Side-chain recognition between a minibinder and an ascorbate-specific EIIA component

A protein surface that mixes nonpolar side chains with histidines and charged groups poses a double problem: a partner must cover the oily parts closely without stranding polar groups away from water. The target here, the ascorbate-specific PTS system EIIA component from Actinomycetes, presented such a surface to a helical minibinder of 89 residues. All structures and binding effects described here were computed, not measured.

Target sequence: MTLADSLPSEAVRTQAHATDWREAIRLAGDGLVAGGATTDVYTQEMIDTVERLGPYIVIAPGFALAHSRPSPAVLRTGLSWVSLAEPVEFGSEHNDPVSVVVGLAATDHDGHIGMMAELAGAIGDDALFARLKQAETPEQLLEELRAAGSAGQDAAATPPEGETP

Starting binder sequence: MSKDEYKLRIFLGLLAPLLAWFGVRNFEEVQREVYRIADEAARAGLSRSEIVDRAAEYAERKMREQLPEEDQRLFARAVRLIREIFDRA

This is the structural model for those sequences.
Amino acid sequence: MTLADSLPSEAVRTQAHATDWREAIRLAGDGLVAGGATTDVYTQEMIDTVERLGPYIVIAPGFALAHSRPSPAVLRTGLSWVSLAEPVEFGSEHNDPVSVVVGLAATDHDGHIGMMAELAGAIGDDALFARLKQAETPEQLLEELRAAGSAGQDAAATPPEGETP
Amino acid sequence: MSKDEYKLRIFLGLLAPLLAWFGVRNFEEVQREVYRIADEAARAGLSRSEIVDRAAEYAERKMREQLPEEDQRLFARAVRLIREIFDRA
């Protein structure tokens, strides 16, 4: 499963506007709902956790990973992606302001760990991440993710002979 | 920022969210401590790999203090997977 497989176009927002970190997380949560990964209860759970514990979800310069603990509000493993037209302060000492918020919902440990790892790889590739941030439409963003996923998958797979589309 | 430094920051930044997923408490303190440990190790001249080892050991200790062995093994696997991805370029 690649990042693009877990990120339907209706879960992607480009050029989005949020006035504060709560609205930014709500946009990511709205994407998870639109993509069918969660109910809106999970969105509130994510906001509540940041209110209680601070902006621990801002994990890299300009990047927040909106998520919460395992929850019945998660219906299936999935992602949302929000690129912000103007960066938002979350209160992170080291990584503010935030330009991208990715929502992550998972039904189990393996889904959660796998998605975090795939996402870490994508944001850790600085050329790829710059192109993802600059995408003007959900289609452009997904195109970049698919292209990157194909390159990585070629290294990991040896398909059997006679494979059909 | 260099590519190696950027990847290190991502690794360090993921430790608190991973701990939060498993239910470890005091995430604000954990994140501050992870960054403090890394800064202290860097100022002492430790390599990136040694800094990662120190931060991971701290996070694994938080798992051992609060969570069962099965969760500890899953956390250790997550840390190894992320390190492996960053080793690939």

Binder helices 1, 2 and 4 faced the target. Each variant was made from the current lead, initially the starting design, and compared with it.

1. R77I replaced a helix 4 arginine that formed a salt bridge with target D110. With this substitution, predicted binding came out about equal to that of the current lead, which stood. I77 found no steady partner, while binder L14 gained contact with target M116. The salt bridge appeared dispensable.

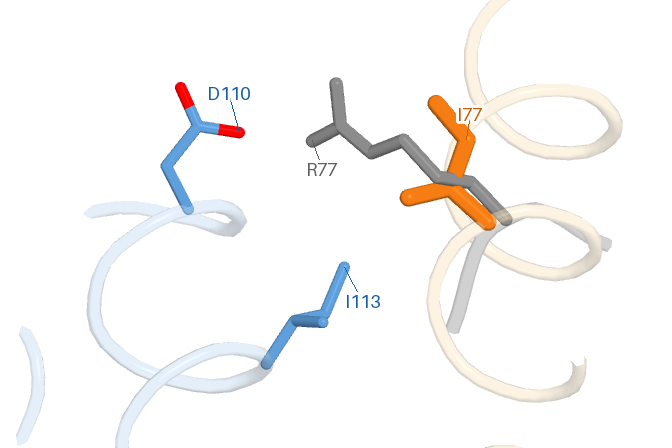
R77I beside target D110 and I113, with the old side chain gray, the new one orange and target residues blue. In every panel, a dashed line is a polar contact in that particular model; the text counts only contacts that most of the models share.

2. F22Y altered a helix 1 ring lying against target H109, and A78K a helix 4 alanine against target I113. If both were made, binding would probably be severely compromised, and neither was kept. Y22 only grazed H109, while K78 met H109 and I113 and paired with target D110. Binder P17 and A20 lost contact with target I59 and Y56, respectively, suggesting disturbed packing that the new salt bridge could not repay.

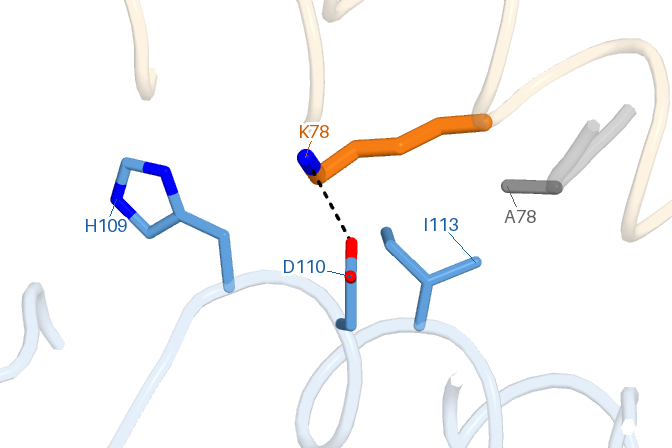
A78K with target H109, D110 and I113.

3. E28K reversed the charge of a helix 2 residue that brushed target L53, and F86L exchanged a helix 4 ring resting on target A120. Modeling suggested that the binder gained affinity, and this variant became the current lead. K28 lay against L53, presumably through its methylene chain, and L86 kept the A120 contact. This comparison alone could not apportion the gain.

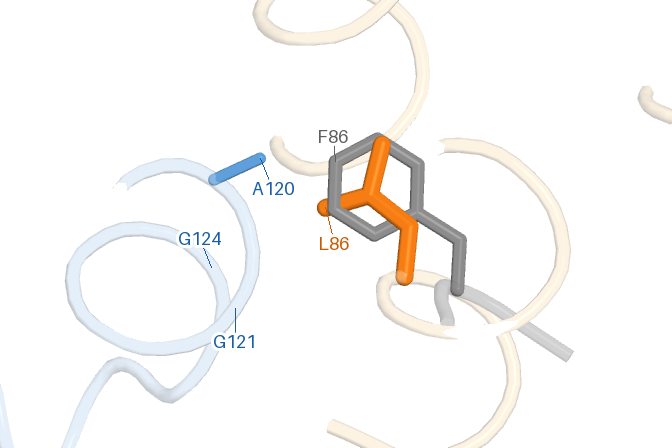
F86L with target A120, G121 and G124.

4. K28W put an indole in place of the helix 2 lysine lying against target L53. Predicted binding stayed put, and lysine was retained. W28 also covered L53, and binder W21 gained contact with target D108. The larger nonpolar surface apparently offered L53 little beyond what lysine supplied.

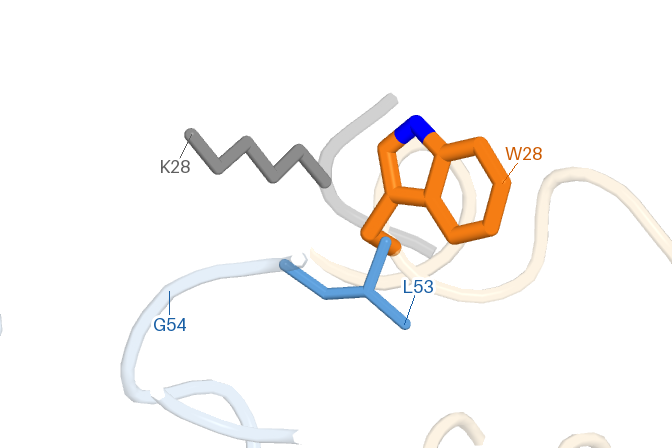
K28W with target L53 and G54.

5. L81G and L86K replaced helix 4 leucines that sat on target A117 and A120, respectively. The variant was predicted to associate less readily than the current lead and was set aside. Neither new residue held a steady contact; binder I82 and I85 also left A117, with I85 shifting to A120. Lost nonpolar cover was a likely cause, and glycine may also have loosened the helix.

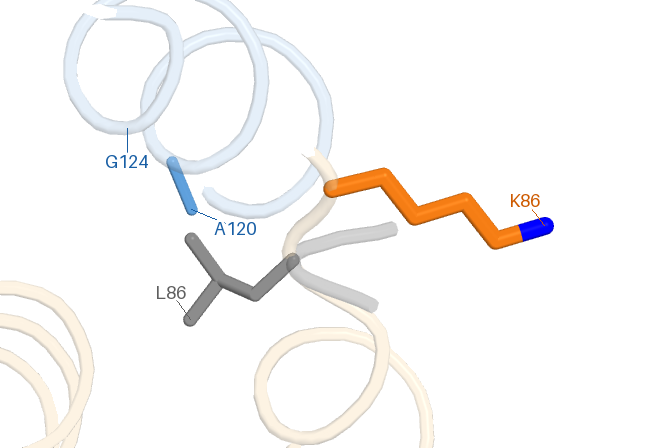
L86K with target A120 and G124.

6. Q31S shortened a helix 2 residue touching target Y56, and L86A shortened the helix 4 leucine on target A120. With the pair, computed binding came out weaker, leaving the current lead in place. Neither small side chain steadily reached the target, and binder I82 lost target A117, although I85 picked up A120. Insufficient reach at either position could have explained the decline.

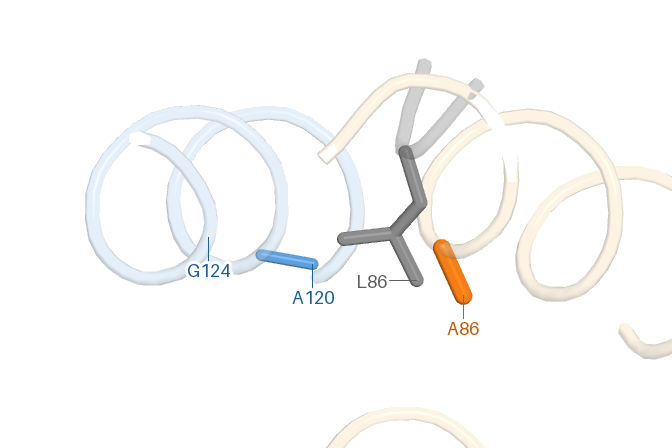
L86A with target A120 and G124.

7. K3H and W21K both lay in helix 1. K3 had formed a salt bridge with target D126, while W21 nestled among target R69, P70, A106, H109 and H112, hydrogen bonding to H109. If these substitutions were made, binding would probably suffer, so they were not adopted. H3 hydrogen bonded to D126. K21 kept H112 and a bond to H109 but lost R69, P70 and A106, plausibly because a narrow chain could not fill the space of an indole.

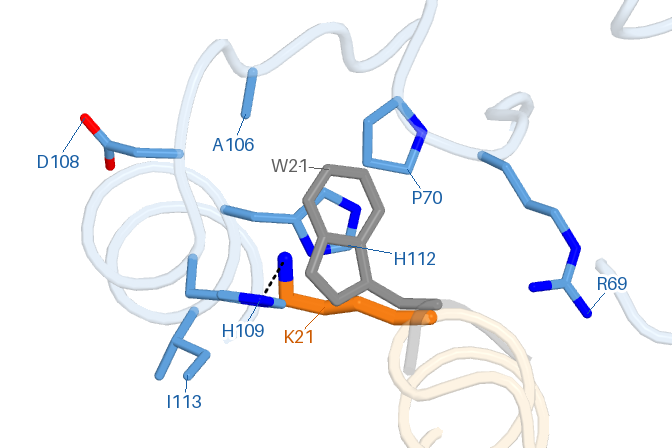
W21K among target R69, P70, A106, H109 and H112.

8. A78Y enlarged the helix 4 alanine facing target I113. Modeling indicated a loss of affinity, and alanine stayed. Y78 maintained the I113 contact and hydrogen bonded to target D110, while binder L18 also reached I113. The added contacts did not explain the loss; a bulky ring may have been awkward where the two proteins approached closely.

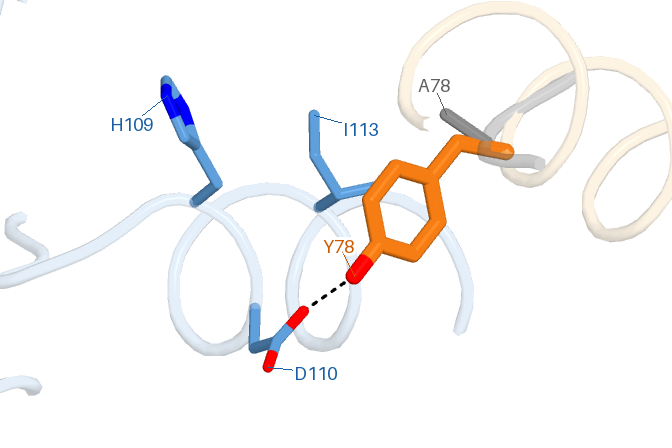
A78Y with target H109, D110 and I113.

9. R9H replaced a helix 1 arginine that leaned on target P61 and hydrogen bonded to target N95 and the H94 backbone, while A78I replaced the alanine against target I113. Predicted binding went down sharply, and the current lead stood. H9 made only glancing contacts, whereas I78 still met I113. Histidine probably lacked the reach for arginine's hydrogen bonds, though bulk at position 78 may have contributed.

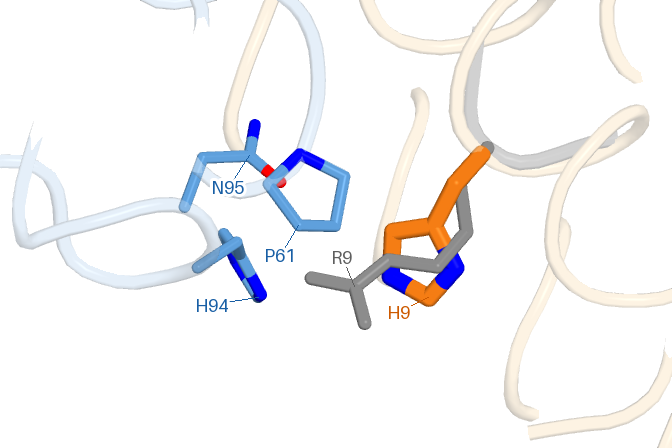
R9H with target P61, H94 and N95.

10. F22G removed the helix 1 ring on target H109, and Y35A a helix 2 ring that skimmed target N95. This variant was expected to associate far less readily and was dropped. G22 merely brushed target R69, A35 had no steady partner, and binder W21 lost target A106. Loss of aromatic packing or a more flexible backbone beside W21 could have been responsible.

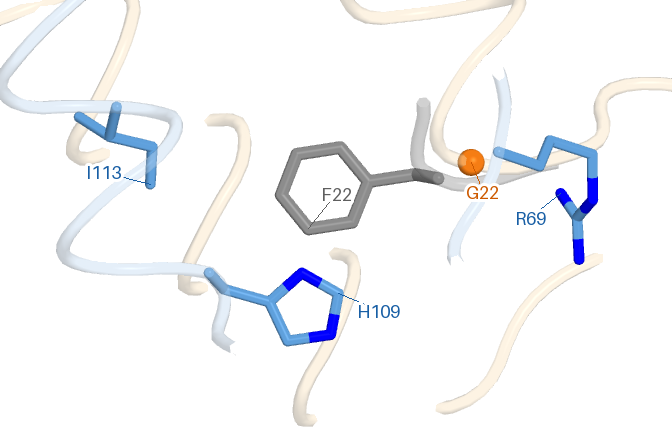
F22G with target R69, H109 and I113.

11. L86F restored the starting phenylalanine in place of the helix 4 leucine on target A120. With this reversal, modeled binding came out weaker, so leucine remained. F86 also rested on A120, and the contacts alone gave no explanation. The isolated comparison nevertheless supported a role for leucine in variant 3, perhaps because its branched shape fitted better than a flat ring.

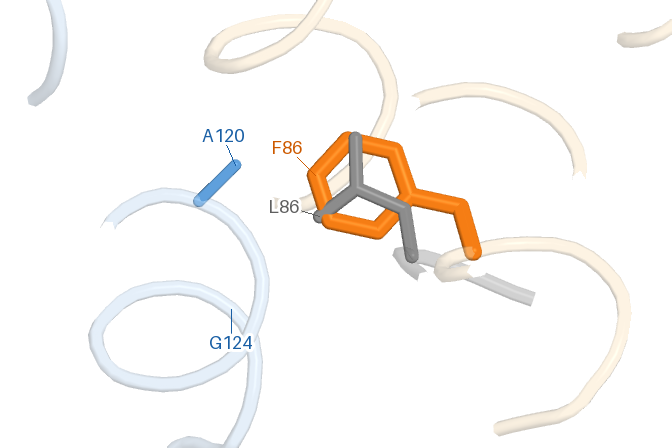
L86F with target A120 and G124.

12. D71N neutralized a helix 4 aspartate that scarcely reached target H109. If it were made, binding would probably be untouched, and the current lead was kept. N71 was equally marginal to H109, suggesting that charge mattered little at this edge of the interface.

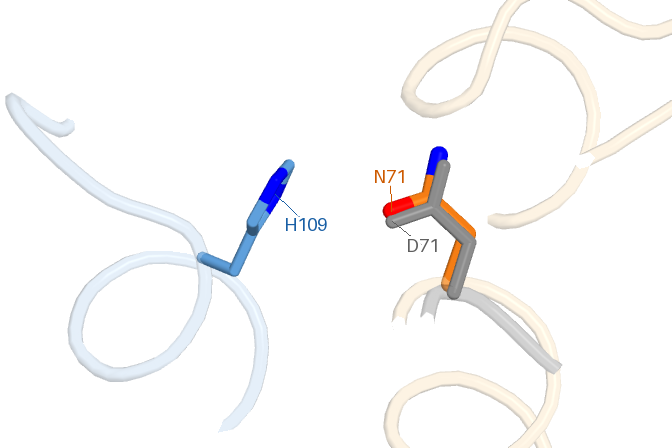
D71N with target H109.

13. G13V added a side chain to a helix 1 glycine in faint contact with target Y56 and I59. Modeling suggested a large loss of affinity, and glycine was retained. V13 pressed against I59, while binder R9 lost its packing with target P61. Valine branches immediately beside the backbone, and that rigid bulk may have hindered the seating of the helix.

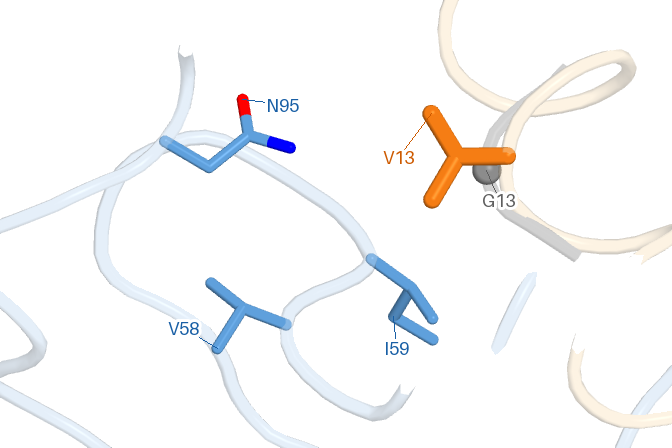
G13V with target V58, I59 and N95.

14. I10Y replaced a helix 1 isoleucine against target A120 and I123, and A78I the alanine against target I113. Predicted binding fell steeply, and neither was carried forward. I78 kept I113. Y10 met target I59 and A120 and hydrogen bonded to the M116 backbone, but left I123. Binder P17 lost target H67, and W21 lost target A106 and its bond to H109, suggesting that one or both larger residues displaced helix 1.

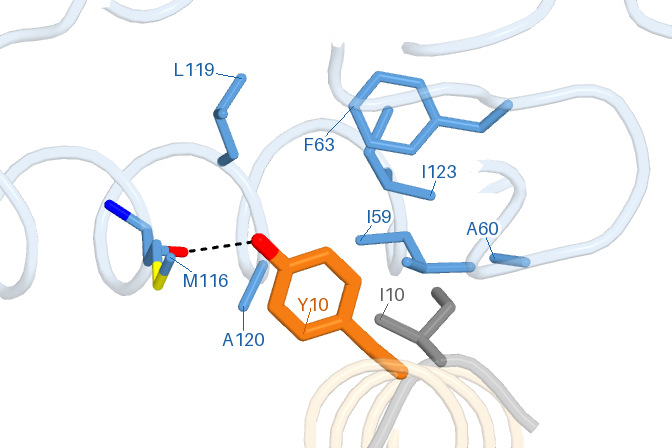
I10Y among target I59, M116, A120 and I123.

15. G13L and P17H changed successive turns of helix 1, where glycine had grazed target Y56 and I59 and proline had lain against target Y56, I59 and H67. The variant was predicted to associate about as readily as the current lead, which stood. L13 met I59, while H17 contacted target Y56, L65, H67 and M116, hydrogen bonding to H67 and the L65 backbone. These gains may have offset packing lost by binder R9, L14 and W21. Leucine, branching farther out, may also have been easier to accommodate than valine.

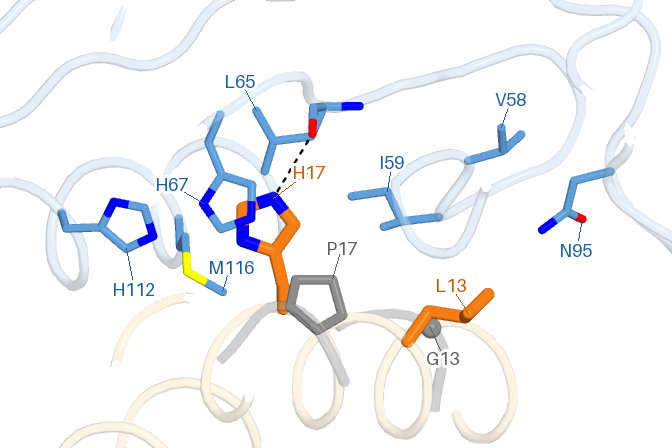
G13L and P17H with target I59, L65, H67 and M116.

16. I10V trimmed the helix 1 residue on target A120 and I123, and I85F enlarged a helix 4 residue on target A117. With both, computed binding came out about level, and neither was adopted. V10 preserved its partners, and F85 extended from A117 to target E118. Both nonpolar replacements seemed tolerable, although opposing effects could have cancelled.

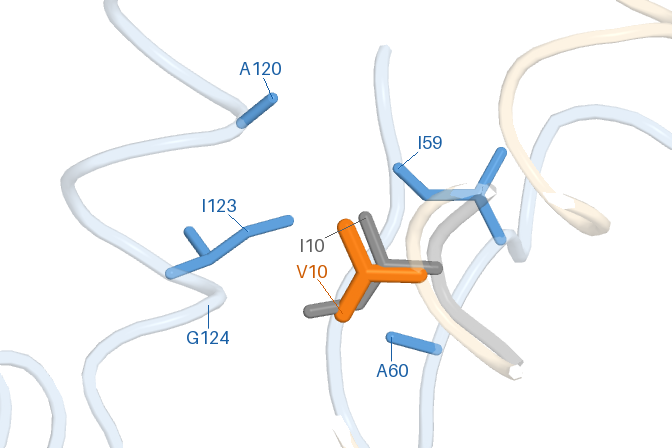
I10V with target I59, A120 and I123.

17. Q31R replaced the helix 2 glutamine lying against target Y56. If it were made, binding would probably be improved, and this variant became the current lead. R31 met the same tyrosine, so no new partner explained the gain. A longer chain ending in a flat, positive group may have suited the aromatic ring better.

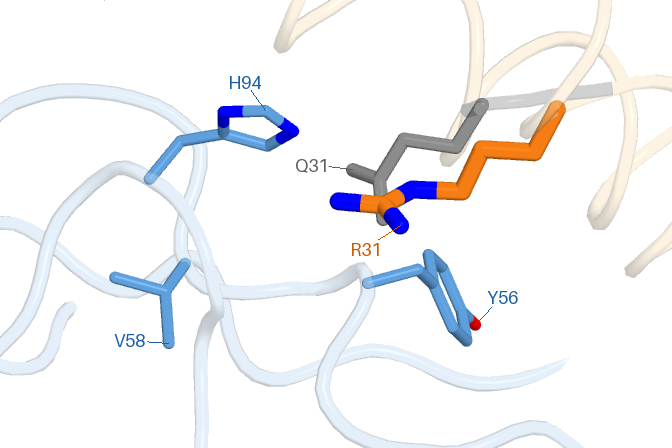
Q31R with target Y56, V58 and H94.

18. K3H, now alone, replaced the helix 1 lysine, which in this lead only brushed target D126. Modeling suggested that the binder retained its affinity, and lysine was kept. H3 hydrogen bonded to D126 without evident benefit. Although the background differed, this pointed to W21K as the likely liability in variant 7.

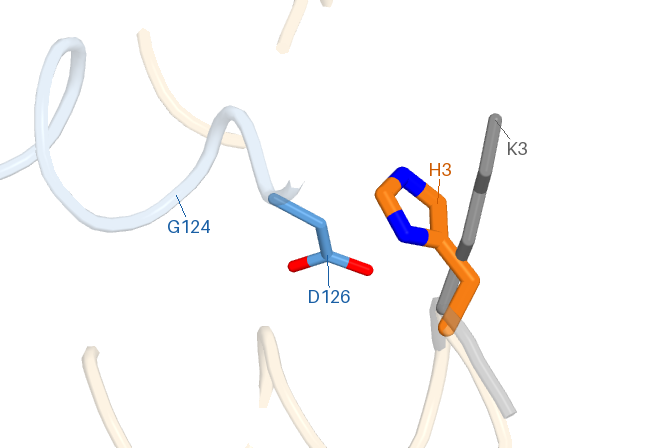
K3H with target G124 and D126.

The best design of the series was variant 17, carrying E28K, Q31R and F86L. Its predicted binding was far better than that of the start, and its interface was modeled with confidence.

Final binder sequence: MSKDEYKLRIFLGLLAPLLAWFGVRNFKEVRREVYRIADEAARAGLSRSEIVDRAAEYAERKMREQLPEEDQRLFARAVRLIREILDRA

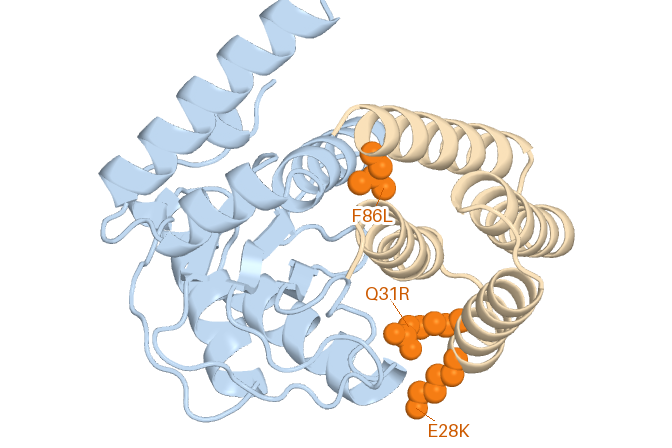
The final complex, with the target pale blue, the binder pale orange and the side chains changed by E28K, Q31R and F86L as orange spheres.

The predictions favored a largely nonpolar helix 1 face, with binder Y6, I10, L14, P17 and L18 covering the target surface around I59, M116 and I123. Flanking it, they favored a long hydrogen bond donor at binder position 9, toward the target H94 backbone, and aromatic rings at 21 and 22 around target H109, although that evidence came from paired substitutions. The clearest preferences were arginine at binder position 31 against target Y56 and leucine at 86 against target A120, with nonpolar residues at 81, 82 and 85 covering target A117.

Binder positions 3, 28, 71 and 77 tolerated the single substitutions tried. The predictions argued against valine at 13 and against stripping nonpolar side chains from the interface, and every variant that enlarged alanine 78 fared worse. Close fit generally appeared to count for more than an added salt bridge or hydrogen bond.